The target is the bacterial 1,6-anhydro-N-acetylmuramyl-L-alanine amidase AmpD.

Target sequence: MLLENGWLSDITHTPSPHYDGRPNNEVPSLLVIHNISLPPGEFGGPYIDQLFTATLDPTAHPYFADISHLRVAAHCLIRRDGQTTQYVSFDERAWHAGVSVFEGRERCNDFSIGIELEGTDTLPFTTEQYHALAAITHLLMRDYPITPSRITGHSDIAPGRKTDPGPAFDWDGYHRLLQENWTENKGSLDQ

Starting binder sequence: SPRRIFRILSRFLNHEELELMFDFLMRFERGESPEELLKFMEENLRRFNPRFRRIMFQFYKELIK

Folding the sequences together gives this model.
């Protein structure tokens, strides 16, 4: 898997209209982790792709009547089995964060990348999801000014408004995967 | 109804306004009190133009009737 012109290779690309240009062509410097399931608590269906591409049928489920009008997308979705779809170039502003603040700076969409994990606040995410997320994060940290201290949850940048990725997200395990890959790639910088 | 108002407005609100109004509606439906809903608005509306702030307060008034 490679990263070229803001797109990951060897994964599904499903272009979304729910994006625009980053103000002043800013390079993204924040990674925001989300969770999503549509319908709530259900996995594997077409509805997340449909929401992010403005093709969700409002009559397909009672929950969809209102959300089909939202104009939202993340950059990527990681399904339960680790299958990844990219909807927006990382160089573009995907509409994923909403009203948000990070370290005193508002409008986190302007400078962030959003990755959705298929899941809920309380159901453990899968090993495959953590491995896919860590692999993507490694490429992002290589090519963008994103350090470990600039990886955060949606709930952290939208406190009191959003709860994802929720208490089920294993931040310690995820950071350990990033540290292991970082150490291997750097070689023996620190004996 | 509040849901009908939301759907009608969807074509005239920007993506941030729509998401905030939707979050507000879901909080109401989950049983948040008028005081909790007002706190949510106070914390999240200051960055929006006055017209949207008025729309949200009218929406709030409709919900708490």
């Amino acid at each position: 898997m490679l990263l070229e012109n803001g797109w990951l290779s060897d994964i599904t690309h499903t272009p979304s209209p729910h994006y625009d240009g980053r103000p002043n062509n800013e390079v993204p410097s924040l990674l925001v982790i989300h969770n999503i399931s549509l319908p709530p608590g259900e996995f594997g269906g077409p509805y997340i792709d449909q929401l992010f591409t403005a093709t969700l049928d409002p009559t397909a489920h009672p929950y969809f009547a209102d959300i089909s009008h939202l104009r939202v997308a993340a950059h990527c979705l990681i399904r339960r089995d680790g299958q990844t779809t990219q909807y927006v170039s990382f160089d573009e502003r995907a509409w994923h964060a909403g009203v948000s603040v990070f370290e005193g700076r508002e409008r986190c969409n302007d400078f962030s990348i959003g990755i959705e994990l298929e899941g809920t606040d309380t159901l453990p995410f899968t090993t495959e999801q953590y491995h896919a997320l860590a692999a993507i994060t490694h490429l992002l940290m290589r090519d963008y000014p994103i350090t470990p201290s600039r990886i955060t949850g949606h709930s952290d940048i939208a406190p009191g408004r959003k709860t994802d990725p929720g208490p089920a997200f294993d931040w310690d395990g995820y950071h350990r995967l990033l540290q292991e890959n970082w150490t291997e790639n750097k070689g023996s910088l620190d004996q | 109804s509040p849901r009908r108002i939301f759907r009608i407005l969807s074509r005239f609100l920007n993506h941030e306004e729509l998401e905030l109004m939707f979050d507000f509606l879901m909080r109401f439906e989950r049983g948040e009190s008028p005081e909790e809903l007002l706190k949510f608005m106070e914390e999240n509306l200051r960055r929006f133009n006055p017209r949207f702030r008025r729309i949200m307060f009218q929406f709030y008034k409709e919900l708490i009737k």

All structures and binding outcomes here are computed predictions, untested by experiment.

Upon p.Ser10Thr + p.Phe22Glu + p.Phe48Tyr, the complex with the target is predicted to form far less readily, and the starting design remains the running best. In that design, Ser10 touches target His69 and Arg71, Phe22 rests on target Asp66, Ile67 and Leu70, and Phe48 meets target Val99. The candidate has no reliable placement. An acid beside that aspartate and two greasy side chains is the likeliest fault, although the mutations are not tested separately.

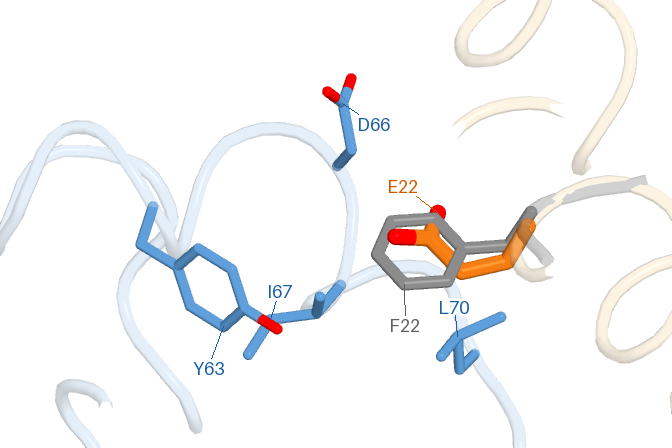
Binder p.Phe22Glu, overlaid on the earlier pose near target Asp66, Ile67 and Leu70, with the old side chain gray, the new one orange and target residues blue. Each close-up shows one of several predicted models, with close polar atoms joined by dashes; the text follows the consensus of the predictions, so the two can differ.

With p.Glu19Met + p.Phe40Glu, the predicted affinity of the binder for the target falls sharply, and both mutations are discarded. Binder Glu19 forms salt bridges with target Arg161 and Lys162, while binder Phe40 lies against that arginine. Methionine cannot pair with these charges, and an acid at position 40 evidently does not compensate, since no credible complex emerges.

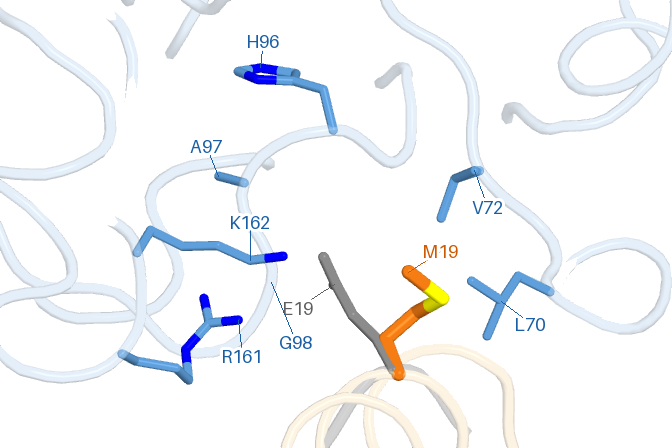
Binder p.Glu19Met, overlaid on the earlier pose near target Gly98, Arg161 and Lys162.

The p.Phe6Tyr + p.Arg47Gln variant's computed affinity increases greatly, making it the running best. In the binder's first helix, Phe6 leaned on target Asp66, whereas Tyr6 packs against target His69 and hydrogen-bonds to it. In a binder loop, Gln47 gives up a salt bridge with target Glu106 but settles against target Val99, Glu106 and Arg107, making a backbone hydrogen bond with the last. A neutral amide may suit this patch of mixed charge better than arginine, though either mutation could supply the gain.

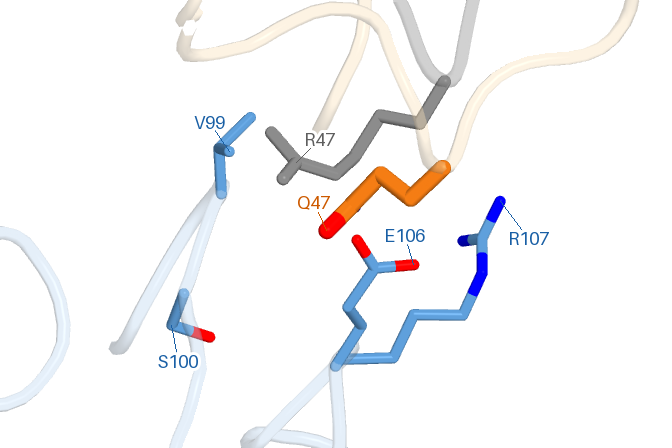
Binder p.Arg47Gln near target Val99, Glu106 and Arg107.

The pair p.Leu18Gln + p.Arg53Gln may render the binder about as potent at binding as the running best, and is not retained. In the second helix, Leu18 touches target His69 and Leu70. Glutamine keeps the Leu70 contact and hydrogen-bonds to the backbone of target Arg71, while binder Leu20 and Phe22 lose some packing, perhaps an even trade. Binder position 53 has no lasting contact in either form.

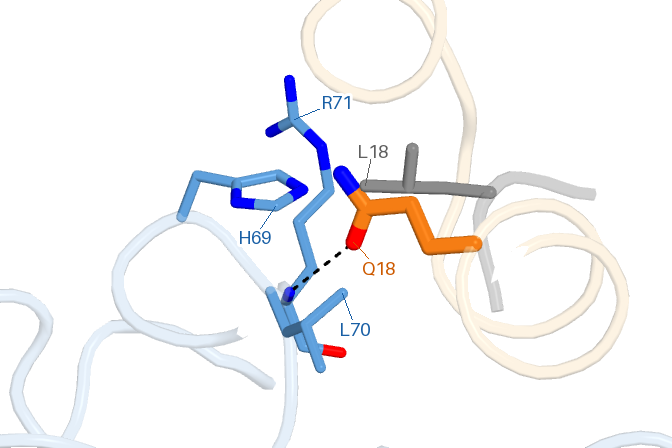
Binder p.Leu18Gln beside target His69, Leu70 and Arg71.

For p.Leu18Met + p.Arg27Gly + p.Arg46Ile, predicted binding suffers badly, and the candidate is dropped. Met18 preserves leucine's contacts, so suspicion falls elsewhere. Gly27 loses the hydrogen bond to the backbone of target Gly160 and may loosen the second helix, while Ile46 only grazes target Glu106, with which arginine formed a salt bridge.

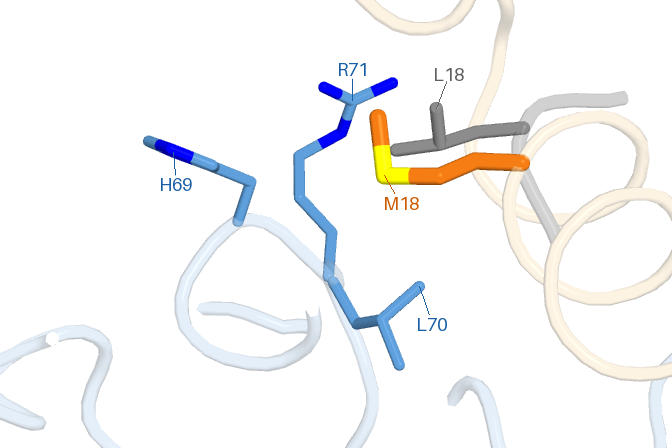
Binder p.Leu18Met beside target His69, Leu70 and Arg71.

Upon p.Leu18Gln + p.Glu19Asp + p.Arg30Lys, the modelled complex forms more readily, and this becomes the running best. Gln18 again bonds to the backbone of target Arg71. The shorter Asp19 keeps the salt bridges with target Arg161 and Lys162 and adds packing against target Gly98, while binder position 30 stays out of steady contact. Binder Tyr6 now hydrogen-bonds to the backbone of target Asp66 instead of to His69. Because Gln18 brought no gain in its earlier pairing, a snugger acid at position 19 is an attractive, though unproven, explanation.

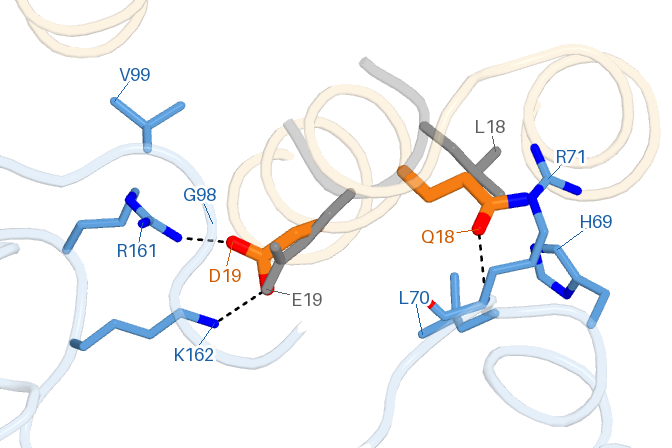
Binder p.Leu18Gln + p.Glu19Asp among target Leu70, Arg71, Gly98, Arg161 and Lys162.

With p.Arg3Lys + p.Glu16Arg + p.Leu20Lys, the expected affinity falls steeply, so none is kept. In the running best, Arg3 pairs with target Asp66, Glu16 pairs with target Arg107, and Leu20 brushes target Val99 and Arg161. Lys3 conserves charge, but the other two mutations put positive charges near target arginines. Repulsion may be why the model cannot place this candidate with confidence.

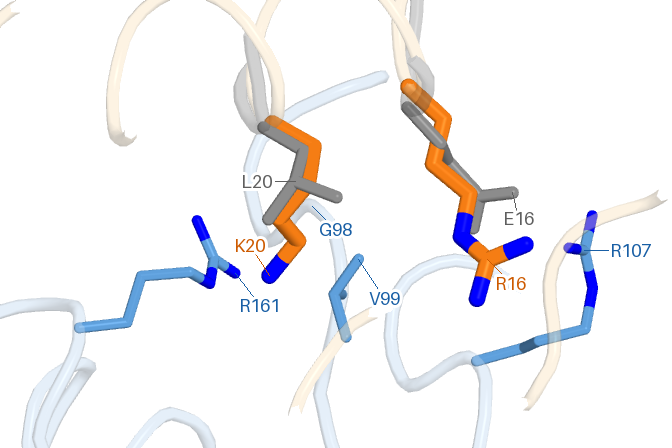
Binder p.Glu16Arg + p.Leu20Lys, overlaid on the earlier pose near target Val99, Arg107 and Arg161.

The p.Arg7Gln + p.Asp19Arg + p.Phe40Tyr variant's predicted affinity decreases drastically, and it is set aside with no dependable pose. Gln7 cannot keep arginine's salt bridge with target Asp66, and Tyr40 adds a hydroxyl to the ring lying on target Arg161. Probably most damaging is binder Arg19, which brings a bulky positive group to where a small acid engaged target Arg161 and Lys162.

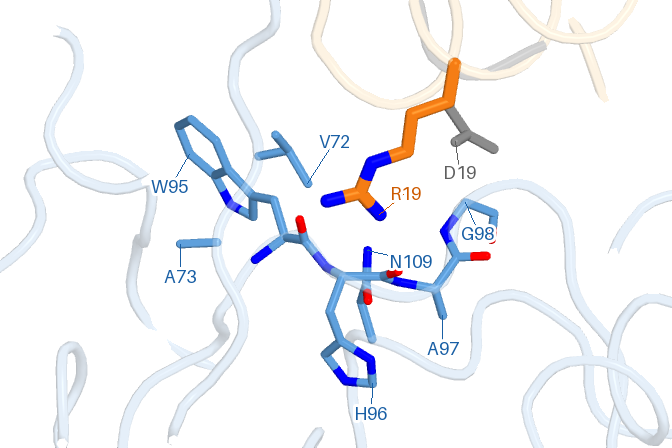
Binder p.Asp19Arg, overlaid on the earlier pose near target Trp95, His96, Ala97 and Gly98.

The combination p.Arg3Met + p.Asp19Ala + p.Phe22Ile is expected to render the binder much less potent at binding, and is not carried forward. It removes the charges that pair with target Asp66 at one site and Arg161 and Lys162 at another. It also shrinks the binder side chain that now rests on target Tyr63 and Ile67. No convincing complex remains, and any of these losses could be responsible.

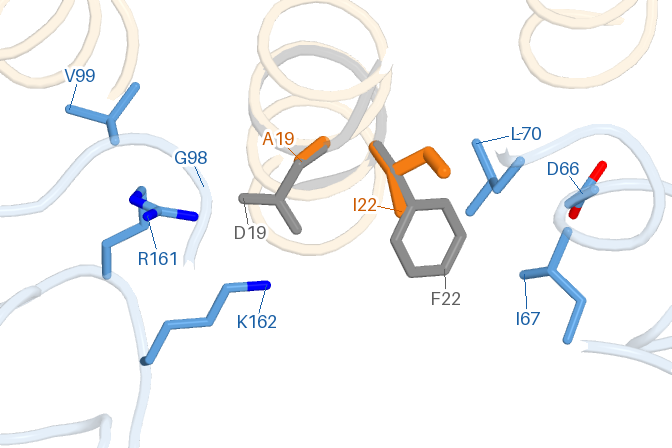
Binder p.Asp19Ala + p.Phe22Ile, overlaid on the earlier pose near target Ile67, Leu70, Arg161 and Lys162.

With p.Arg7Asn + p.His15Ser + p.Phe22Gly, computed binding suffers severely, and the running best stands. Asn7 forfeits the charge facing target Asp66, Ser15 lacks the ring that packed on target Arg71 and Trp95, and Gly22 leaves no side chain for target Tyr63 and Ile67. So much lost surface plausibly explains why the binding mode becomes uncertain.

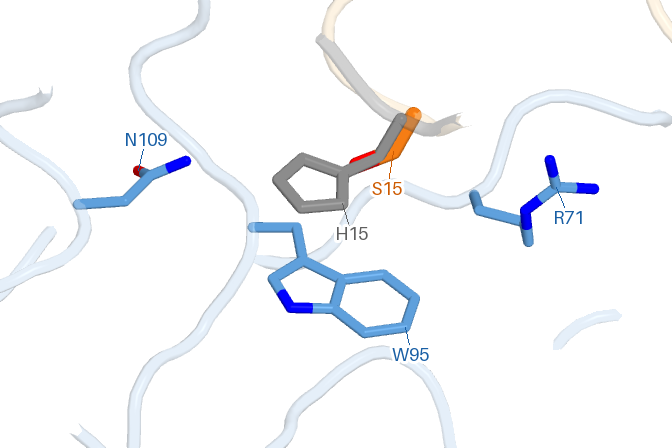
Binder p.His15Ser, overlaid on the earlier pose near target Arg71, Trp95 and Asn109.

Upon p.Arg7Pro + p.Gln18Asn, the complex is predicted to form far less readily, and both are rejected. Pro7 touches target His69 but loses arginine's hold on target Ala65 and Asp66. Proline may also distort the first helix, where binder Tyr6 and Ser10 lose hydrogen bonds. The shorter Asn18 bonds to the backbone of target His69, giving up target Leu70 and Arg71.

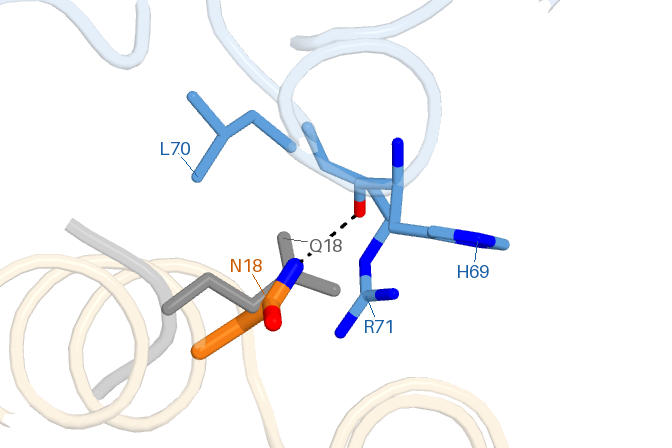
Binder p.Gln18Asn beside target His69, Leu70 and Arg71.

With p.His15Trp + p.Arg46Lys, the modelled affinity stays about where it was, and the running best is unchanged. Trp15 keeps histidine's packing on target Arg71 and Trp95 and extends to target Asn109, so the site appears to have room for a larger ring. Binder position 46 by now makes no steady contact as either arginine or lysine.

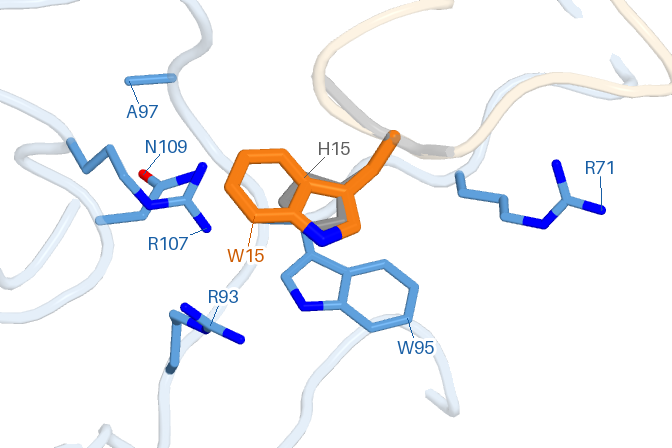
Binder p.His15Trp near target Arg71, Trp95 and Asn109.

The p.Tyr6Phe + p.His15Tyr variant's predicted affinity is roughly maintained, and it is not adopted. Tyr15 spreads beyond histidine's footprint, across target Leu70 to Val72 and Trp95 to Ala97. Phe6 keeps its packing on target His69 but loses the packing and hydrogen bond with target Asp66. The effects may cancel, or both may be small.

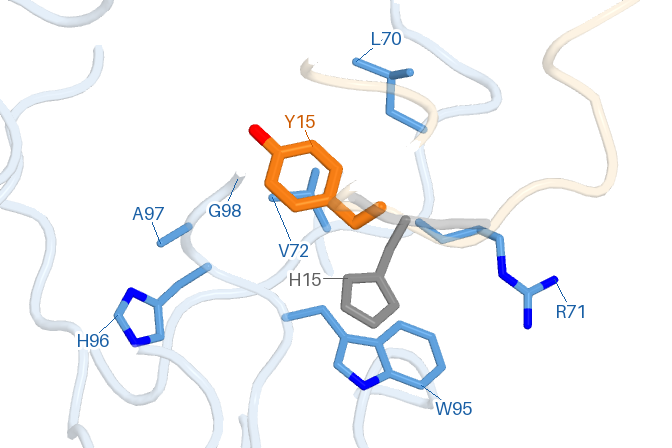
Binder p.His15Tyr among target Leu70, Arg71, Val72, Trp95, His96 and Ala97.

The pair p.Gln18Arg + p.Phe22Leu is predicted to leave the binder far less potent at binding than the running best, and is abandoned without a trustworthy pose. Arg18 puts a positive charge where glutamine bonded to the backbone of target Arg71. Leu22 stays hydrophobic, but may not fill the space against target Tyr63 and Ile67 as the flat ring does.

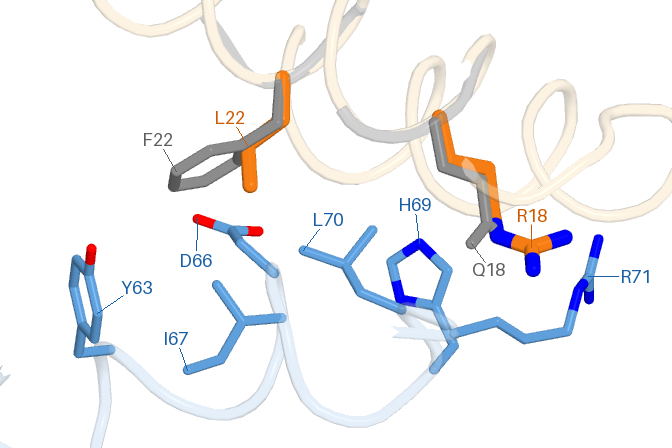
Binder p.Gln18Arg + p.Phe22Leu, overlaid on the earlier pose near target Tyr63, Ile67, Leu70 and Arg71.

For p.Leu9Ile + p.Leu25Phe, predicted binding improves, and the candidate becomes the running best. Neither binder position touches the target steadily, before or after, so contacts do not explain the gain. Altered packing between the binder's first two helices is one possibility.

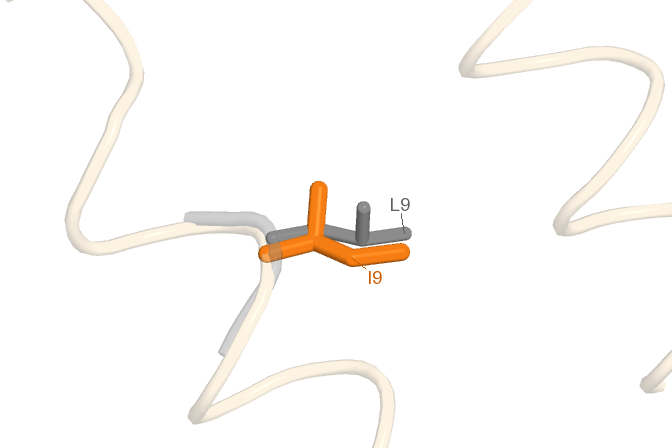
Binder p.Leu9Ile, with no target residue near enough to be drawn.

This candidate is the best overall, with a confidently modelled interface and far better predicted binding than the starting design. It carries p.Phe6Tyr + p.Leu9Ile + p.Leu18Gln + p.Glu19Asp + p.Leu25Phe + p.Arg30Lys + p.Arg47Gln.

Final binder sequence: SPRRIYRIISRFLNHEEQDLMFDFFMRFEKGESPEELLKFMEENLRQFNPRFRRIMFQFYKELIK

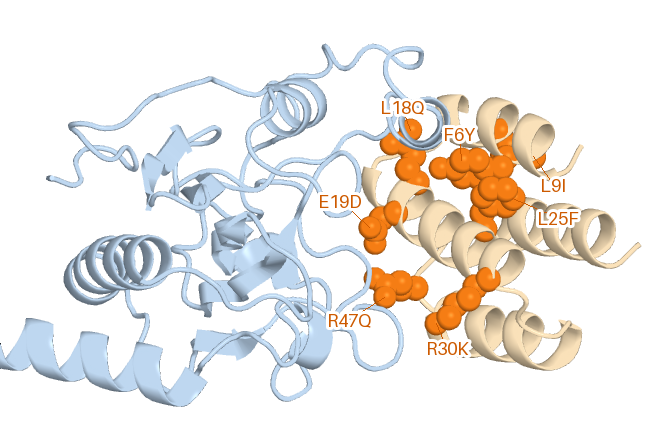
The final complex, with the target pale blue, the binder pale orange and the side chains that differ from the start as orange spheres.

The predictions favor a binder that matches the target's charges patch by patch. On the binder's first helix, Arg3 and Arg7 face target Asp66, while an aromatic residue at position 6 and Ser10 meet target His69. On the second, acids at positions 16, 19 and 23 answer target Arg107, Arg161 and Lys162, and Arg27 reaches the backbone of target Gly160.

Rings and neutral amides complete the favored fit. Binder Phe22 covers target Ile67 and Leu70, and Phe40 lies on target Arg161. Binder position 15 accepts histidine, tyrosine or tryptophan against target Arg71 and Trp95. Binder Gln18 bonds to the backbone of target Arg71, and binder Gln47 and Phe48 rest on target Val99.

Since the mutations come in groups, individual preferences remain inferences. The predictions argue against removing the binder's acid at position 19, placing positive charges at 16 or 18 to 20, replacing Phe22 with a smaller or charged residue, giving up Arg7, or putting proline or glycine into the contacting helices.